# Reading a nanobody interface with a Fictibacillus flagellar protein

The starting design is a 125-residue nanobody that sets all three CDR loops against a flagellar protein from Fictibacillus, possibly a single domain of it.

Target: MKELKNCPNCGNLFVKHLRPLCDTCFRNEEAMFEKVASYIRKKENRQASLHEVQENTGVPEAKITWFIRQGRIQVAHLPHFYYECEMCEQPIQEGRLCQSCKNDIRTELETRPTEKNYEKLGKSYHIK

Starting binder: QVQLVESGGGSVQAGGSLRLSCAASGSISRFYMVGWFRQAPGKEREGVAALNVEYGTTYYADSVKGRFTVSLDNAKNTVYLQMNSLKPEDTALYYCAAAFDISADGDVFGGYDYWGQGTQVTVSA

Predicted complex (target, then binder):
């Protein structure tokens, strides 16, 4: 049976099927995605920075960065486009973490790994 | 590096109030969800309150609804938990946590990536 849940964005009740968001929040996210994707595809916009993409699409920088972290948008072809490392705010052009933060996580796992496996959607730490 | 530091814990008598603070080392606007969790001795850690950073939407465990309020001060880069009408059952180590992404099942208390060290709250009868 389908499960009734609260949308993690807006809080409204909806019948969850495959997606974790209600239809309204999902459609809003997809509309923002289409604006960004369309803008950065155009050859004349190849020099755009993150800020310029926000100004010309109206999509907040945090949302643009989120699409990149999801792997739905790639910015390697935009030489002036940088976004922040998820952990430390260092500028990066791909992935979620800069090399320094990747190294820090690997070191932490090697010296004191948690009981639970690390998964993108199920990560948790018991800090002691 | 992301650091979350809780403060404001302490001892109070039943019926009292406390306000917990969670200071973030990086910009809190980067997170999808911030939340408060608690763990009493011998018990599993449980979600208490969560806040969607972009939308401002708040979520509460049934046991604290109406008594606790989570809020965000962007200017101070700090998340708060106002705890009123405290009960002995609220005694626990309270943790601040943050998530960059939505959990796959949409659980507002699931998928948190970063955790503070905790602050103790003790409520005496």
């Amino acid at each position: 049976m389908k499960e009734l849940k609260n949308c993690p964005n807006c809080g409204n009740l909806f019948v969850k099927h495959l997606r974790p968001l209600c239809d309204t929040c999902f459609r809003n996210e997809e509309a923002m995605f289409e604006k960004v994707a369309s803008y950065i595809r155009k050859k004349e916009n190849r020099q755009a920075s993150l800020h310029e993409v926000q100004e010309n699409t109206g999509v907040p920088e945090a949302k643009i960065t989120w699409f990149i972290r999801q792997g739905r948008i790639q910015v390697a072809h935009l030489p002036h486009f940088y976004y922040e490392c998820e952990m430390c705010e260092q500028p990066i052009q791909e992935g979620r973490l800069c090399q320094s933060c990747k190294n820090d996580i690997r070191t932490e796992l090697e010296t004191r790994p948690t009981e639970k496996n690390y998964e993108k959607l199920g990560k948790s730490y018991h800090i002691k | 590096q992301v650091q979350l530091v809780e403060s404001g814990g302490g001892s109070v008598q039943a019926g009292g109030s406390l306000r917990l603070s969670c200071a973030a080392s990086g910009s809190i606007s980067r997170f999808y969800m911030v939340g408060w969790f608690r763990q009493a001795p011998g018990k599993e850690r449980e979600g208490v309150a969560a806040l969607n950073v972009e939308y401002g939407t708040t979520y509460y465990a049934d046991s604290v609804k109406g008594r606790f309020t989570v809020s965000l001060d962007n200017a101070k880069n700090t998340v708060y938990l106002q705890m009123n009408s405290l009960k002995p059952e609220d005694t626990a180590l309270y943790y601040c946590a943050a998530a960059f992404d939505i959990s796959a099942d949409g659980d507002v208390f699931g998928g948190y990536d970063y955790w503070g060290q905790g602050t103790q709250v003790t409520v005496s009868a």

Every structure here, and every gain, loss or tie, is estimated by computation rather than measured. Numbering is sequential along each chain, not by an antibody scheme.

The binder's Tyr32, Asn52, Thr57 and Tyr59 hydrogen-bond to the target loop from Cys7 to Gly11. Binder Glu54 and Asp101 form salt bridges with target Lys63 and Arg96, respectively, while binder Arg30, Phe100 and Tyr114 gather around target Glu86. Each step makes substitutions in the best binder so far, called the baseline.

## 1. Gly106 to Leu and Tyr114 to Thr

In CDR3, Gly106 only grazes target Pro8, Lys16 and Pro20, while Tyr114 hydrogen-bonds to target Glu86. With both replaced, predicted binding is weaker.

Leu106 rests against target Lys5, Phe14, Lys16 and Pro20, but Thr114 has no lasting partner, and binder Ile102 leaves target Pro20 and Leu21. These losses may outweigh the added packing.

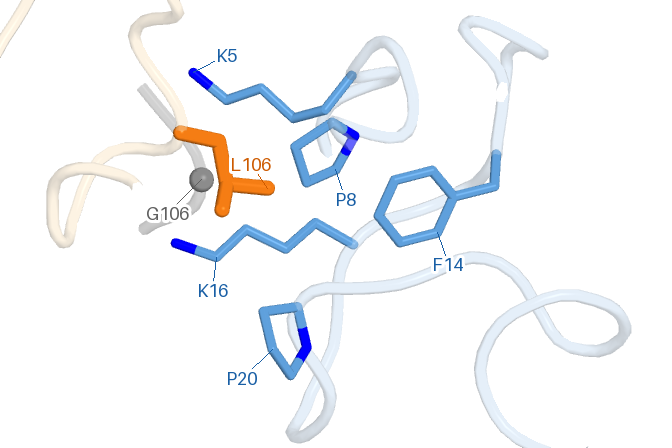
Gly106 to Leu, with the old residue gray, the new one orange, and target Lys5, Pro8, Phe14, Lys16 and Pro20 blue. Only one of the repeated predictions is pictured each time, with dashes for its possible hydrogen bonds; the text goes by what most predictions agree on, which may be fewer bonds.

## 2. Asn52 to Pro and Asp101 to Asn

Asn52 in CDR2 hydrogen-bonds to target Asn9 and the Pro8 backbone; Asp101 in CDR3 bonds to target Trp66 and Arg96. The variant is far inferior by the score.

No reliable pose emerges. Proline cannot donate hydrogen bonds and asparagine lacks the charge for a salt bridge, so either substitution could be responsible.

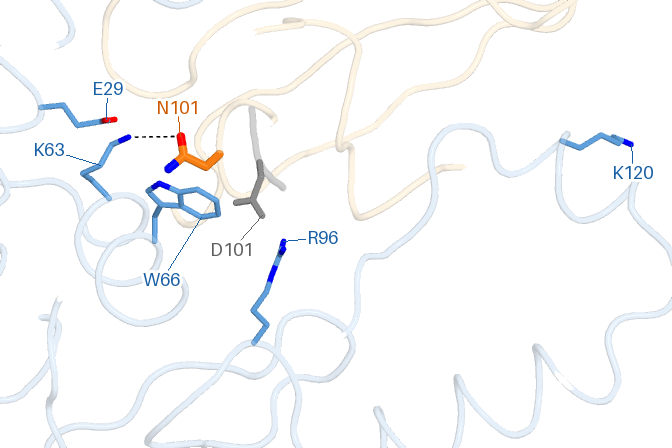
Asp101 to Asn, with target Lys63, Trp66 and Arg96.

## 3. Tyr55 to Arg

Tyr55 in CDR2 lies against target Asn9. Arginine here is predicted to destabilize the complex.

Arg55 still touches Asn9, and binder Tyr32 adds packing against target Pro8, so the contacts do not explain the decline. A flexible cation may suit this spot less well than a ring.

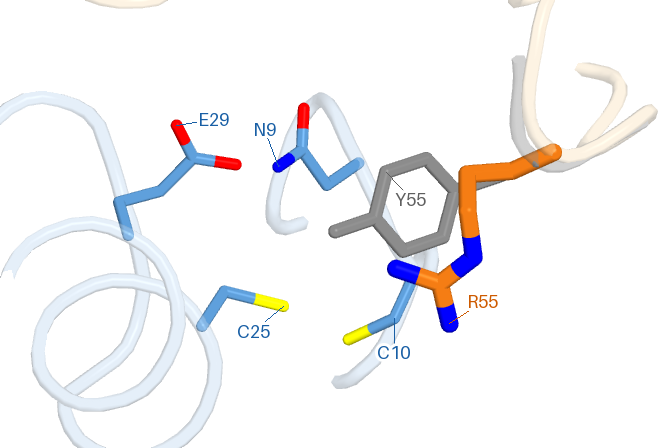
Tyr55 to Arg near target Asn9, Cys10, Cys25 and Glu29.

## 4. Arg30 to Asn and Thr57 to Tyr

Both original residues hydrogen-bond to the target backbone, Arg30 in CDR1 at Glu86 and Thr57 in CDR2 at Asn9. Thr57 also touches target Cys10. Predicted binding becomes much weaker.

The binder cannot be placed with confidence. Asparagine may be too short to reach its partner, or tyrosine too bulky beside the loop.

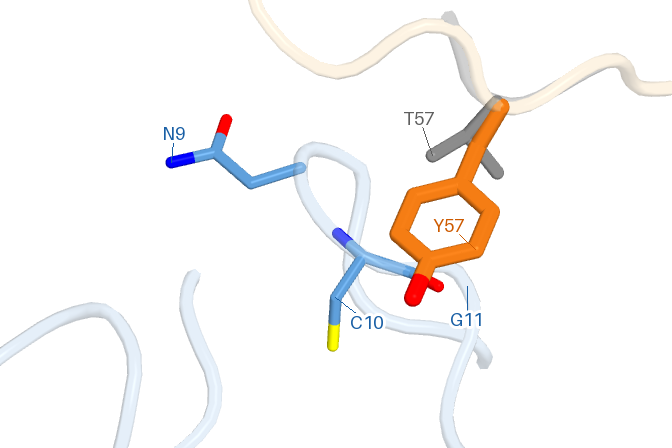
Thr57 to Tyr, overlaid on the baseline pose, with target Asn9, Cys10 and Gly11.

## 5. Arg30 to Tyr and Met33 to Trp

Within CDR1, Arg30 bonds to the backbone of target Glu86, and Met33 brushes target Pro8. Together the substitutions are predicted to destabilize the complex greatly.

The pose is uncertain. Losing a positive charge beside acidic target residues is one plausible cause, and crowding by tryptophan is another.

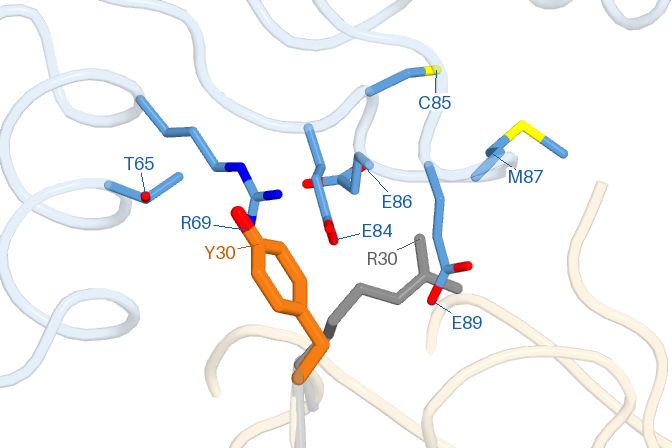
Arg30 to Tyr, overlaid on the baseline pose, with target Arg69, Glu84, Glu86 and Glu89.

## 6. Phe100 to Gln

Phe100 in CDR3 leans on target Glu86. Predicted binding is essentially unchanged, and the baseline keeps phenylalanine.

Gln100 touches target Arg69 as well as Glu86, and binder Asp101 and Asp113 gain salt bridges to target Arg69 and Arg96, respectively. The ring appears dispensable, and extra contacts need not improve a design.

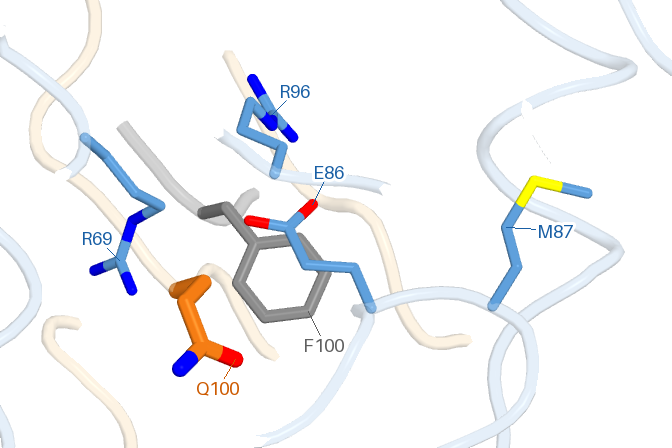
Phe100 to Gln among target Arg69, Glu86, Met87 and Arg96.

## 7. Tyr55 to Leu and Tyr59 to Gln

In CDR2, Tyr55 touches target Asn9, while Tyr59 hydrogen-bonds to the target backbone at Cys7 and Pro8 and covers Pro8 and Gly11. By the score, this pair is far inferior.

There is no dependable pose to inspect. Losing the many contacts of Tyr59 is a likely cause, though Leu55 may contribute.

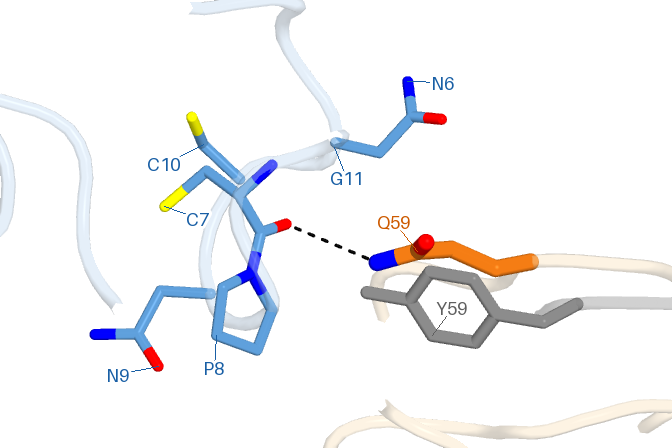
Tyr59 to Gln beside target residues Asn6 through Gly11.

## 8. Tyr112 to Trp and Asp113 to Trp

Both CDR3 residues make only glancing contact with target Lys123. The variant is about level by the score and is not carried forward.

Trp112 settles against target Lys123 and Tyr125, while Trp113 stays peripheral. Binder Tyr32 loses its hydrogen bond to target Pro8, and binder Ile102 leaves target Leu21, perhaps cancelling the gain.

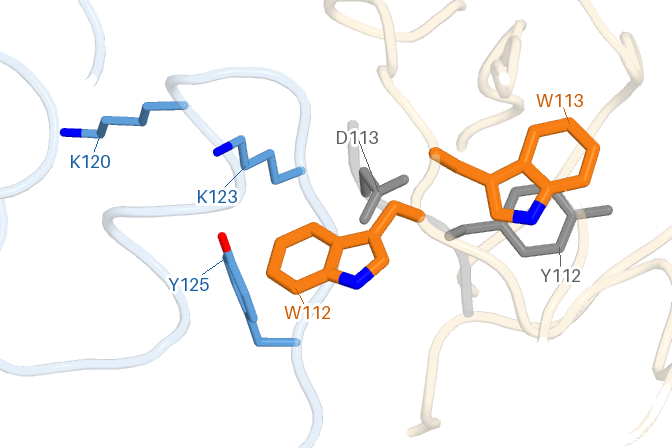
Tyr112 to Trp and Asp113 to Trp, with target Lys120, Lys123 and Tyr125.

## 9. Ile102 to Pro

Ile102 in CDR3 sits on a hydrophobic patch formed by target Pro8, Pro20 and Leu21. Proline is predicted to stabilize the complex, and this variant becomes the baseline.

The pose shifts, and Pro102 lies against target Trp66. Binder Asp101 trades its Trp66 hydrogen bond for packing and a salt bridge with target Arg69, and binder Arg30 pairs with target Glu84. Proline restricts the backbone and fits well against aromatic rings, which may favor this arrangement.

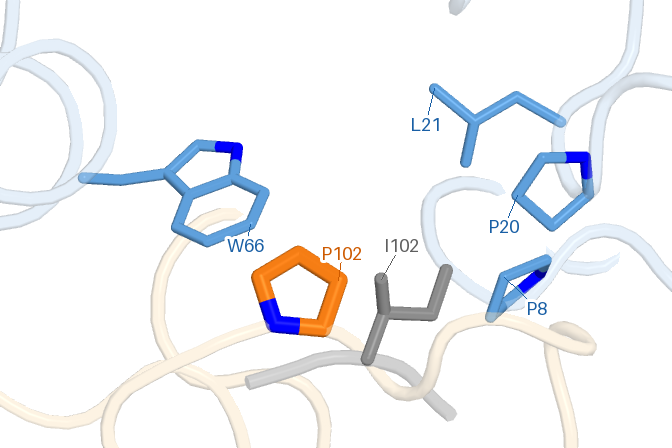
Ile102 to Pro, with target Pro8, Pro20, Leu21 and Trp66.

## 10. Ser29 to Tyr and Asn52 to Gly

Ser29 in CDR1 scarcely reaches target Ala62, whereas Asn52 hydrogen-bonds to target Pro8 and Asn9. Predicted binding is far weaker than for the new baseline.

Again the placement is unreliable. This step and step 2 both remove the Asn52 amide, suggesting that it matters, although neither isolates it.

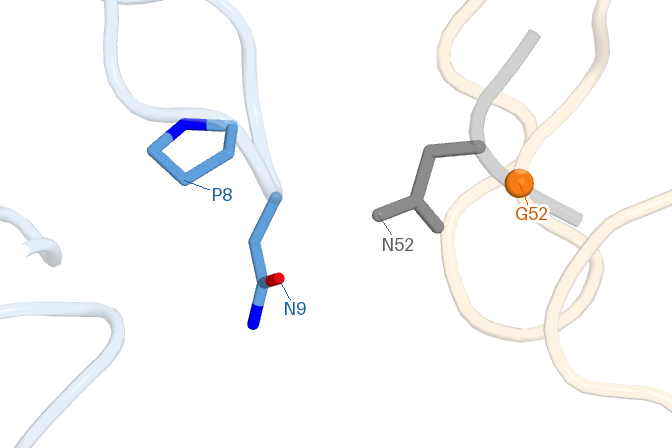
Asn52 to Gly beside target Pro8 and Asn9.

## 11. Thr57 to Tyr and Pro102 to Gly

Thr57 engages target Asn9 and Cys10, and Pro102 meets target Trp66. The combination is predicted to destabilize the complex severely.

No convincing pose results. Glycine probably loosens CDR3 and gives up the ring contact, while Tyr57, shared with step 4, may crowd the target loop.

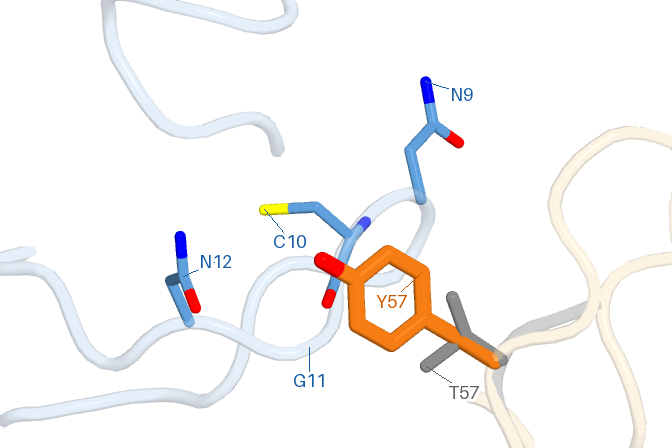
Thr57 to Tyr, overlaid on the baseline pose, with target Asn9 through Asn12.

## 12. Gly106 to Arg and Val108 to Phe

In CDR3, Gly106 skims target Pro8 and Pro20, and Val108 rests on Pro8. The result is far inferior by the score.

Its contacts cannot be read with confidence. Both side chains grow, so crowding near Pro8 is a reasonable guess.

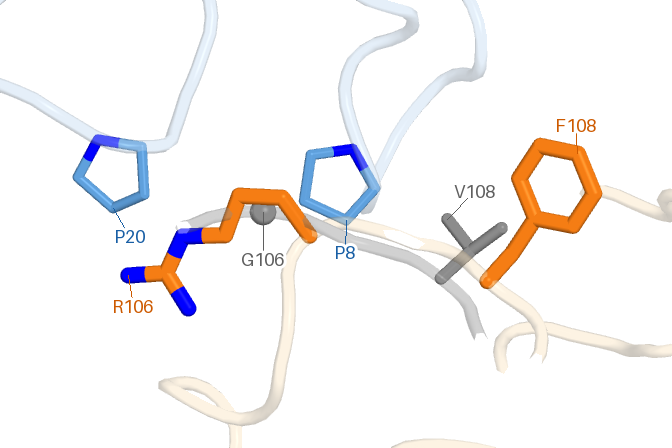
Gly106 to Arg and Val108 to Phe, with target Pro8 and Pro20.

## 13. Tyr55 to His and Tyr114 to Lys

In the current baseline, Tyr55 touches target Asn9, Cys10 and Cys25, while Tyr114 lies against target Glu86 and hydrogen-bonds to it. Predicted binding is stronger, and both substitutions join Pro102 in the baseline.

His55 keeps the Asn9 contact, and Lys114 bonds to the Glu86 backbone. The backbones of binder Gln1 and Val2 gain hydrogen bonds to target Glu89, and binder Glu54 no longer sits close to the like-charged target Glu29. Better charge matching may explain the gain, but neither substitution can be credited alone.

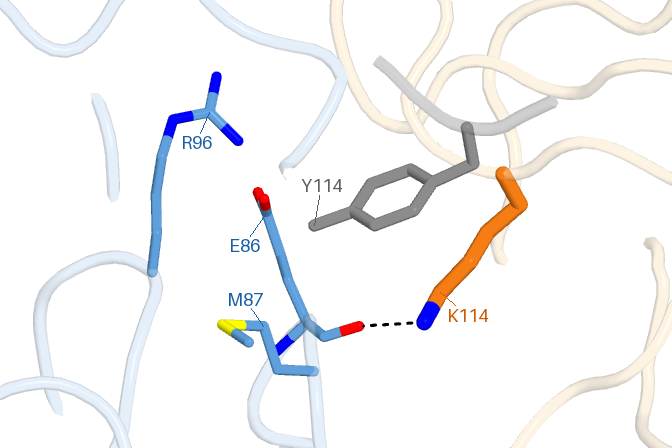
Tyr114 to Lys near target Glu86, Met87 and Arg96.

## 14. Asp105 to Ser

Asp105 in CDR3 hydrogen-bonds through its backbone to target Lys16. With serine, predicted binding is much weaker.

The backbone bond survives, so the contacts offer no explanation. The carboxylate may attract Lys16 at a distance or help shape CDR3.

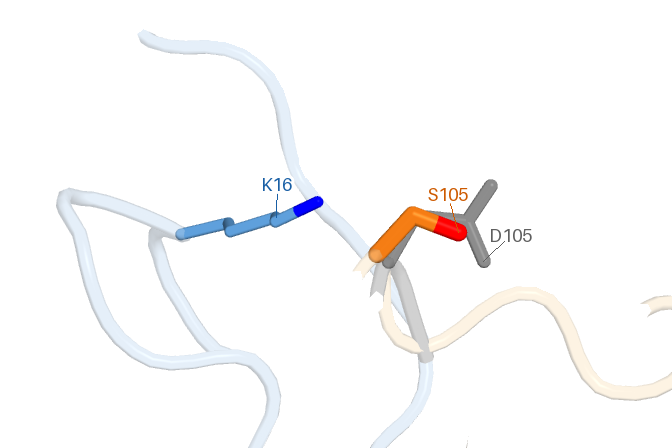
Asp105 to Ser beside target Lys16.

## 15. Asp105 to Leu

The same aspartate, with its backbone bond to target Lys16, now gives way to a hydrophobic side chain. This variant is far inferior by the score.

The bond again persists, though binder Asp113 stops packing against target Lys123. Since polar and hydrophobic replacements both fare poorly, the missing carboxylate is the likely common cause.

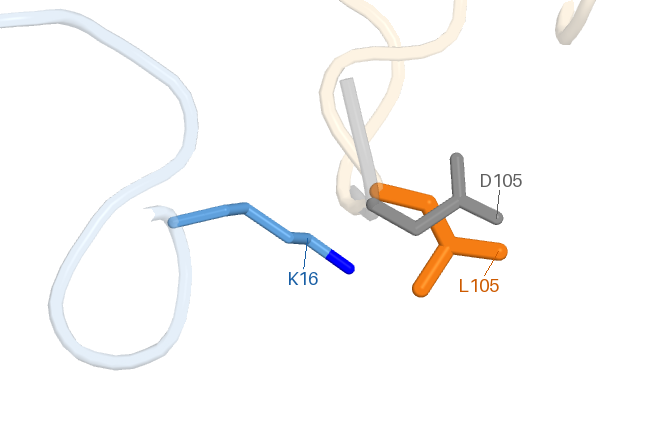
Asp105 to Leu beside target Lys16.

## What this target wants from a binder

The best design comes from step 13 and carries Tyr55 to His, Ile102 to Pro and Tyr114 to Lys. It is far superior to the start by the score, and its interface is predicted with confidence.

Final binder: QVQLVESGGGSVQAGGSLRLSCAASGSISRFYMVGWFRQAPGKEREGVAALNVEHGTTYYADSVKGRFTVSLDNAKNTVYLQMNSLKPEDTALYYCAAAFDPSADGDVFGGYDKWGQGTQVTVSA

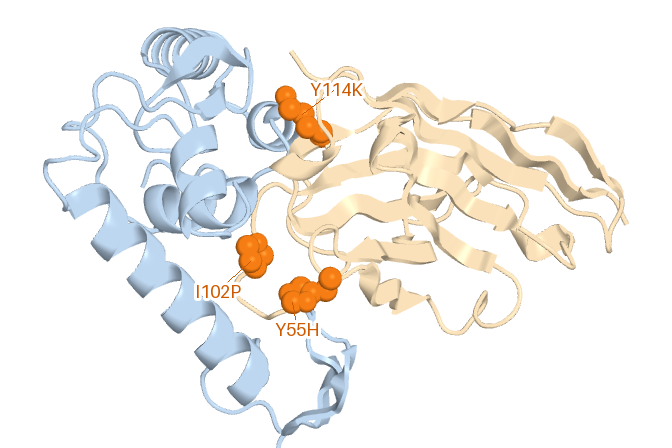
The final complex, with the target pale blue, the binder pale orange, and binder His55, Pro102 and Lys114 as orange spheres.

At the target loop from Cys7 to Gly11, the predictions favor hydrogen-bonding side chains, as in binder Tyr32, Asn52, Thr57 and Tyr59, with His55 and Val108 packed alongside. This rests mainly on contacts and paired substitutions, so individual contributions remain uncertain.

Elsewhere they favor proline at binder position 102, against target Trp66, and complementary charges. Binder Arg30 and Lys114 face the target's acidic Glu84, Glu86 and Glu89. Binder Glu54 meets target Lys63, binder Asp101 meets target Arg69 and Arg96, and binder position 105 does best as aspartate near target Lys16.

Binder positions 100, 112 and 113 tolerate the replacements tried. The predictions argue against arginine at 55, against removing the carboxylate at 105, and against combinations that add bulk or strip hydrogen bonds around target Pro8 and Asn9.